Fitting a nanobody to a DUF2199 domain-containing protein

A lone phenylalanine, set in a loop, is the most distinctive residue of the site considered here, which also takes in strands and a stretch of helix. The target is a DUF2199 domain-containing protein from Xanthomonadaceae, possibly a single domain of it, and the binder is a nanobody of 113 residues. Every structure and binding outcome below is computed, and none has been measured.

Target sequence: MKAAMSGETMLPCSCCGELVALSDMEYSFTFPDAYHALDNAARCAPDTFCDANFCAIGGGQLFVRGVIPLPVEGGGDYCIGAWVELVEHDWRLARMMWDEPGNDRVPEFAGTLANHIPRVYEFSTLGLELRVQLHDDTRPTFRLLDSGHPLEDEQRQGITPHRAAFFTGLPDLD

Starting nanobody: DVQLVESGGGLVQPGGSLRLSCAASESSFSTRSMAWYRQGPGEQRELVAVIYARGYTDYADSVKGRFTISRDNAKNMVYLLMSNLRPEDTAVYYCNRGRSGPWGQGTQVTVSS

Residues are numbered sequentially along each chain, without an antibody numbering scheme. Each variant is made from the template, meaning the best design so far, and is compared with it. Mutations are always in the binder. The first template is the starting nanobody, which has no reliably predicted position on the target.

1. The R32Y variant is predicted to bind less tightly than the template. It exchanges a positive side chain in CDR1 for an aromatic one. Neither design docks convincingly, so no contact can account for the difference, and R32 stays.

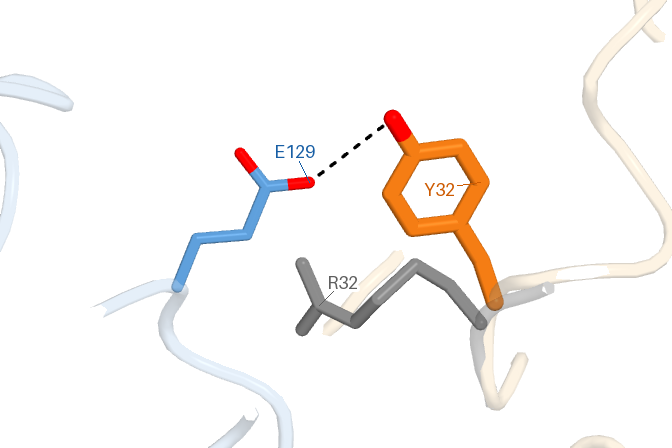
R32Y near target E129, with the old binder laid onto the new pose; in the close-ups the old side chain is gray, the new one orange and target residues blue. Throughout, dashed lines are the polar contacts of just the one model drawn; only those that persist from model to model count as bonds in the text.

2. The modelled interface of R32K/D58N is likely worse than the template's. Lysine keeps the charge in CDR1, while asparagine removes a negative charge from CDR2. The placement of the binder remains uncertain, and the effects of the two mutations cannot be separated. Neither is kept.

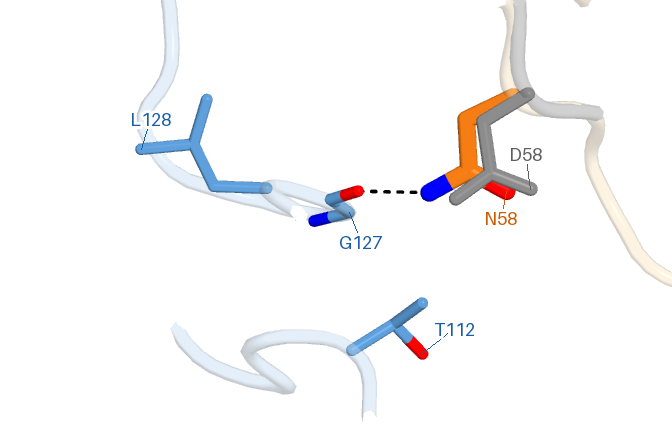
D58N near target T112, G127 and L128, with the old binder laid onto the new pose.

3. Should Y52R be adopted, the target is expected to be held far more tightly. The binder now settles into a defined position, with the new CDR2 arginine lying against target G127 and L128. Its long side chain can follow a strand, and its charge may suit a site rich in acidic residues. It forms no salt bridge, however, so this contact alone hardly explains so large a gain. Y52R becomes the template.

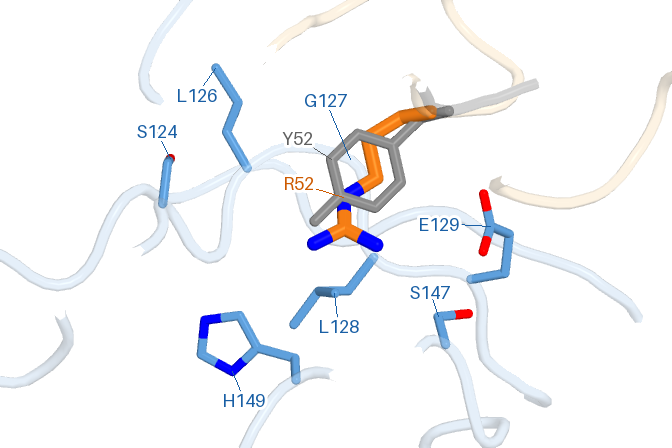
Y52R among target S124, L126, G127, L128, E129, S147 and H149.

4. Under S100R, predicted binding is better. In CDR3, the serine hydrogen-bonds to target D146 through both its backbone and its side chain. Arginine keeps the backbone bond, packs on target D146 and R156, and forms salt bridges with D146 and E152. These charge pairs appear to outweigh the repulsion expected from R156. Meanwhile, binder R52 gives up its packing on target L128 and gains a hydrogen bond to the backbone of S147. The template now carries Y52R/S100R.

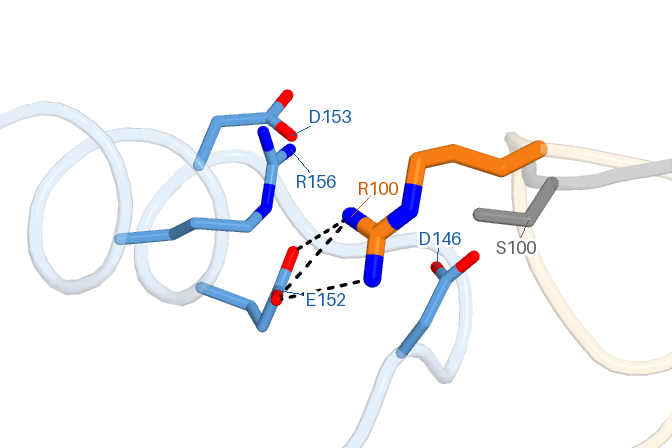
S100R with target D146, E152, D153 and R156.

5. T31S leaves the nanobody an equally good binder in the prediction. Threonine and serine at this CDR1 position both merely graze target E129, so the lost methyl group seems to have little to do. The template retains T31.

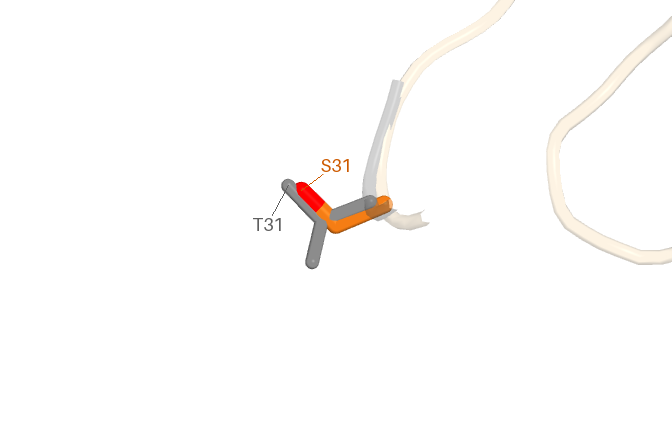
T31S, with no target residue close enough to be drawn.

6. The binder is changed by S33Q, with about no net effect on computed binding. The CDR1 serine hydrogen-bonds to target E129 through both backbone and side chain. Glutamine keeps only the backbone bond to E129, but packs on E129 and S147 and bonds to the S147 backbone. Binder R52 gains a hydrogen bond to the backbone of target S124, and binder D61 comes to rest on E122. Against this, binder R32 loses its contacts with target L145, D146 and S147. Gains and losses seem to cancel, and S33 stays.

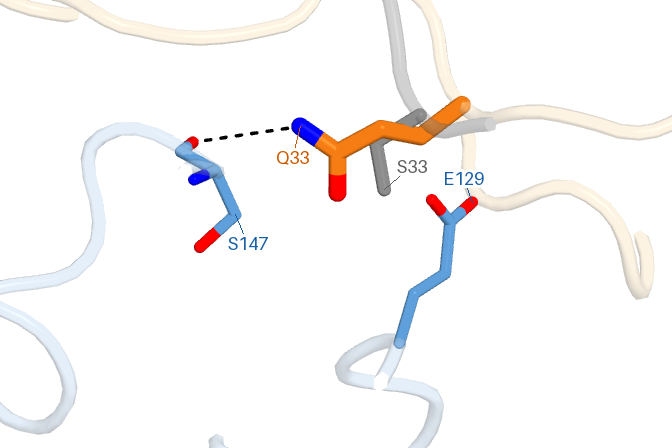
S33Q with target E129 and S147.

7. The R54S variant is predicted to bind less tightly. In CDR2, R54 packs on target E85 and T112, forming a salt bridge with the first and a hydrogen bond with the second. Serine, short and uncharged, makes no lasting contact. Binder Y56 also loses its packing on target L126 and G127. Binder R52 trades its bond to S147 for backbone bonds at S124 and L126 and packing on L128, which apparently does not compensate. R54 is retained.

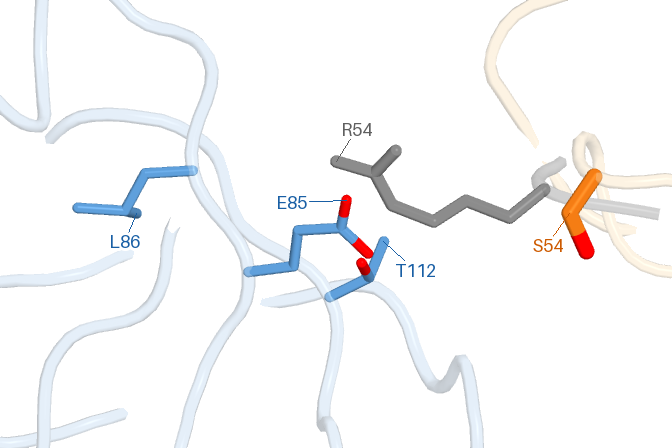
R54S with target E85, L86 and T112.

8. The computed interface of Y56K/R99V is far worse than the template's. The variant no longer docks reliably. In the template, the CDR2 tyrosine covers target L126 and G127, while R99 in CDR3 bonds through its backbone to D146, packs on G148 and forms a salt bridge with D153. Lysine lacks the flat ring and valine lacks the charge, so either change could do the damage. Both are discarded.

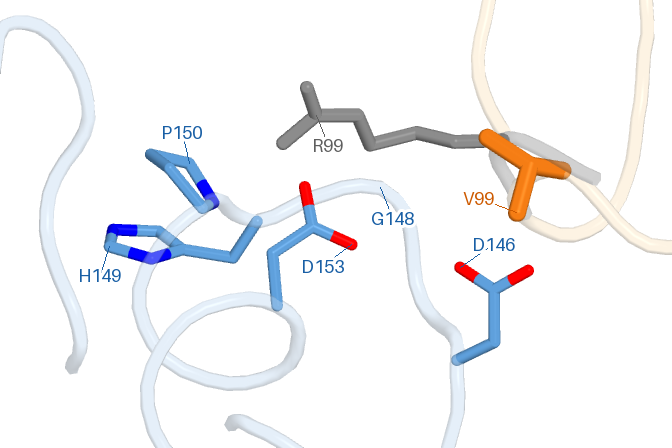
R99V near target D146, G148, H149, P150 and D153, with the variant laid onto the earlier design's pose.

9. If D58P/R99K is adopted, the target is expected to be held far more weakly. The model cannot place this variant with confidence. Binder D58, in CDR2, ordinarily packs on target F123 and hydrogen-bonds to the backbone of S124. Proline has no polar side chain and constrains the backbone, whereas lysine at 99 at least preserves the charge facing target D153. Proline is therefore the likelier cause, although this pair cannot establish it. The template is unchanged.

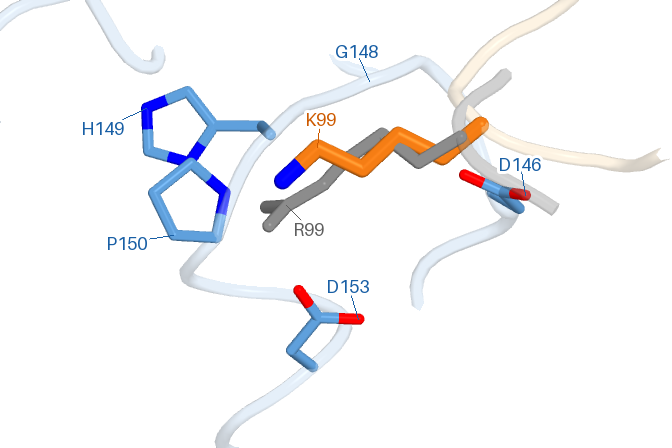
R99K near target D146, G148, H149, P150 and D153, with the variant laid onto the earlier design's pose.

10. With R32Q, modelled binding is worse. In the docked template, R32 packs on target E129 and L145, forms a salt bridge with E129, and hydrogen-bonds to S147 and the backbone of D146. Glutamine only brushes E129, probably because it lacks the reach and the several hydrogen-bond donors of arginine. Binder R52 picks up a bond to target S147 and binder D61 packs on E122, but these do not appear to cover the loss. R32 stays.

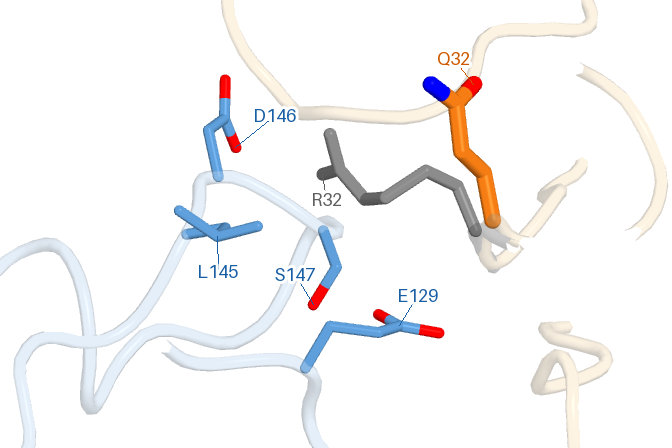
R32Q with target E129, L145, D146 and S147.

11. R100L makes the nanobody a weaker binder by prediction. Leucine preserves the backbone bond and the packing at target D146, but loses the salt bridges to D146 and E152 and the contact with R156. Binder D61 again gains packing on target E122. Since both serine and leucine fare worse than arginine here, a long, positive side chain seems to be what this acidic patch rewards. R100 is retained.

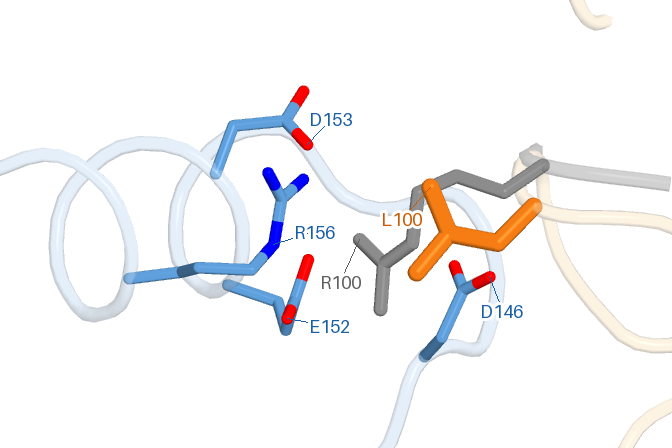
R100L with target D146, E152, D153 and R156.

12. The binder is changed by Y56L, and predicted binding is impaired. Leucine still packs on target L126 but no longer on G127, and binder R54 loses its hydrogen bond to target T112. Glycine leaves the backbone exposed, and a flat ring plausibly covers such a surface better than a branched side chain does. The template keeps Y56.

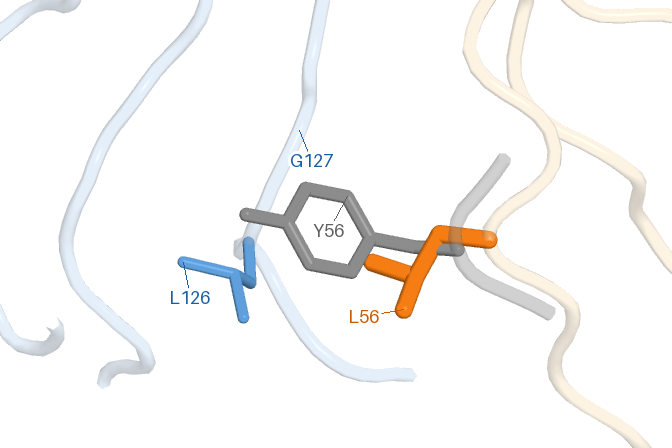
Y56L with target L126 and G127.

13. The S33R variant is predicted to bind far less tightly. It has no dependable docked position, although an arginine beside target E129 might seem a natural match. Serine already bonds to that glutamate at close range, and glutamine is accommodated only as binder R32 loses contacts. The still larger arginine probably finds too little room, and it may also repel binder R32 and R52. S33 stays.

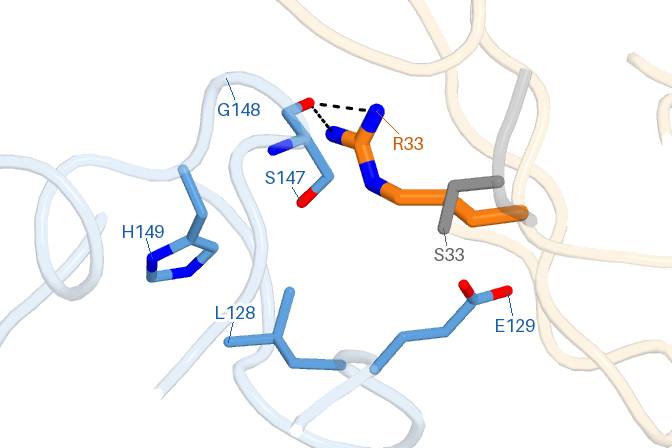
S33R near target L128, E129, S147, G148 and H149.

14. The predicted interface of R32L/R97A is far worse than the template's. Leucine at 32 scarcely meets target E129 and makes none of the arginine's polar bonds. Position 97, in CDR3, only skims the target loop around D146 and S147, whether arginine or alanine. Binder R99 and R100 both lose their backbone bonds to target D146, while R52 changes its bond to S147 and regains packing on L128. The loosening of CDR3 may explain why the loss exceeds that of R32Q, but it cannot be assigned to either mutation alone. Neither is kept.

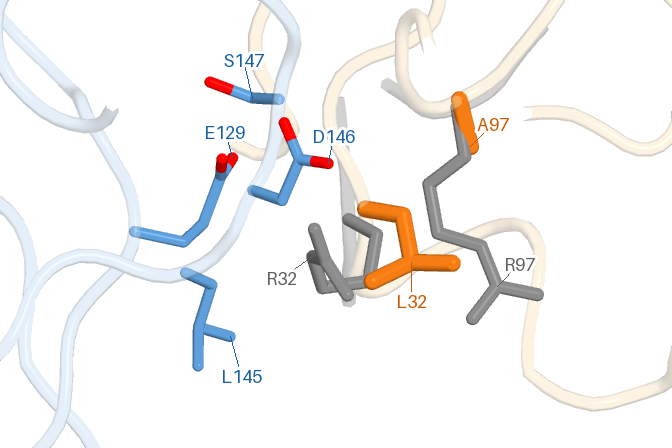
R32L/R97A with target E129, L145, D146 and S147.

15. Should Y59S/R99K be adopted, the target is expected to be held about equally tightly. Position 59 in CDR2 makes only glancing contact with target F123 before and after. Lysine at 99 keeps the backbone bond to D146, the packing on G148 and the salt bridge with D153, and it also packs on D153. Binder D61 gains contact with target E122. Lysine thus appears an adequate substitute, which strengthens the suspicion against proline in variant 9. With no clear gain, the template stands.

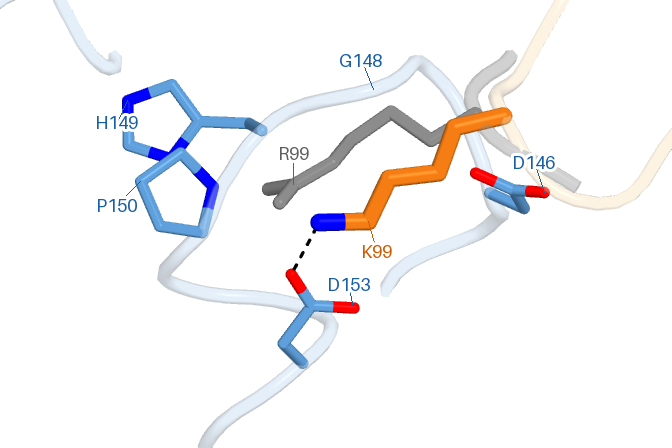
R99K with target D146, G148, H149, P150 and D153.

16. Under A53S/R97Q, computed binding is better. In CDR2, alanine bonds to target E129 only through its backbone. Serine keeps that bond and adds packing and a side-chain hydrogen bond to the same residue, while binder R32 gives up its packing and salt bridge there. Glutamine at 97 skims target D146, S147 and G148 just as arginine does. The new hydroxyl is the more visible explanation, but neither mutation is tested alone. Both enter the template.

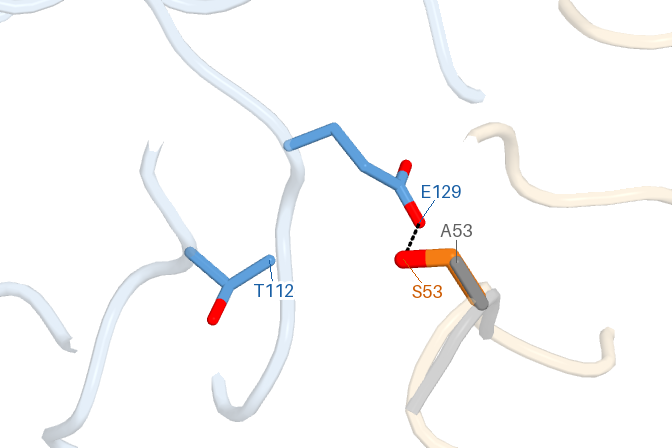
A53S with target T112 and E129.

17. S33D/R99A leaves a far weaker binder in the prediction. A well-defined complex no longer forms in the model. Aspartate puts a negative charge where serine hydrogen-bonds to target E129 and packs on S147, and alanine cannot make the salt bridge to D153. Repulsion at one position and lost attraction at the other may both contribute. Neither mutation is carried forward.

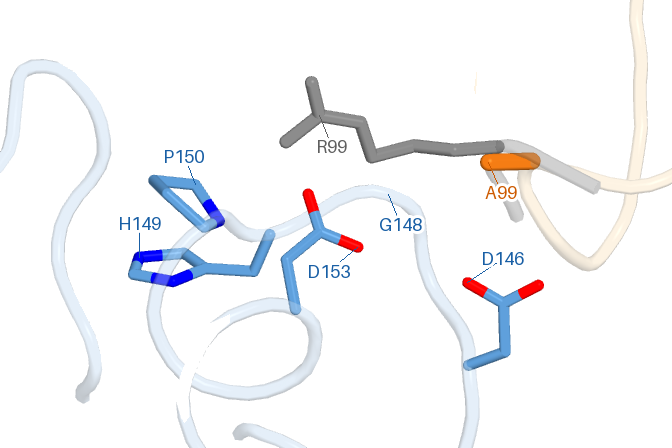
R99A near target D146, G148, H149, P150 and D153.

The best design is variant 16, which carries Y52R/A53S/R97Q/S100R. It is predicted to bind far better than the starting nanobody, and its interface is modelled with confidence.

Final nanobody: DVQLVESGGGLVQPGGSLRLSCAASESSFSTRSMAWYRQGPGEQRELVAVIRSRGYTDYADSVKGRFTISRDNAKNMVYLLMSNLRPEDTAVYYCNQGRRGPWGQGTQVTVSS

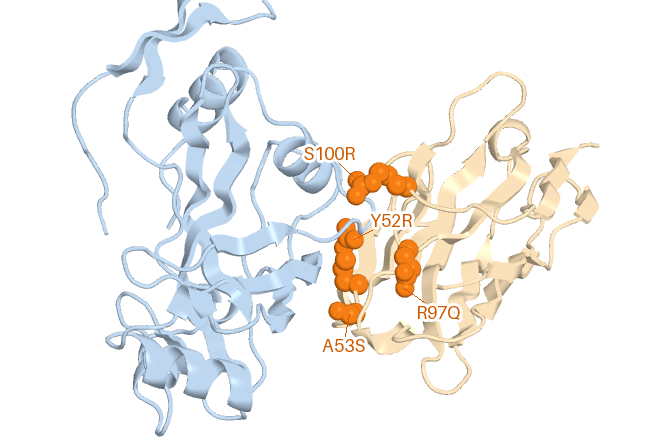
The whole final complex, with the target pale blue, the binder pale orange and the side chains that differ from the start as orange spheres.

The predictions favor a binder that reaches this target's acidic residues with long, positive side chains. R54 pairs with target E85, position 99 with D153, and R100, in the final design, with E152 and D153. Lysine appears acceptable at 99. Arginine is also favored at 52 and 32, where it ends up packing and hydrogen-bonding without a salt bridge: R52 at target G127 and S147, and R32 at L145, D146 and S147. The backbones of binder residues 99 and 100 both bond to target D146.

Target E129 is well served by small hydroxyl side chains, at binder positions 33 and 53, and the L126 and G127 surface by the aromatic ring of Y56. Target F123 rests against binder D58 and the neighbouring L47, V50 and A60, the last three untested. Positions 31, 59 and 97 make little contact and appear less demanding.

The models argue against uncharged replacements at 32, 54 and 100, leucine at 56 and arginine at 33. Proline at 58, lysine at 56, aspartate at 33 and nonpolar residues at 99 are also best avoided, although each is tested only alongside another mutation.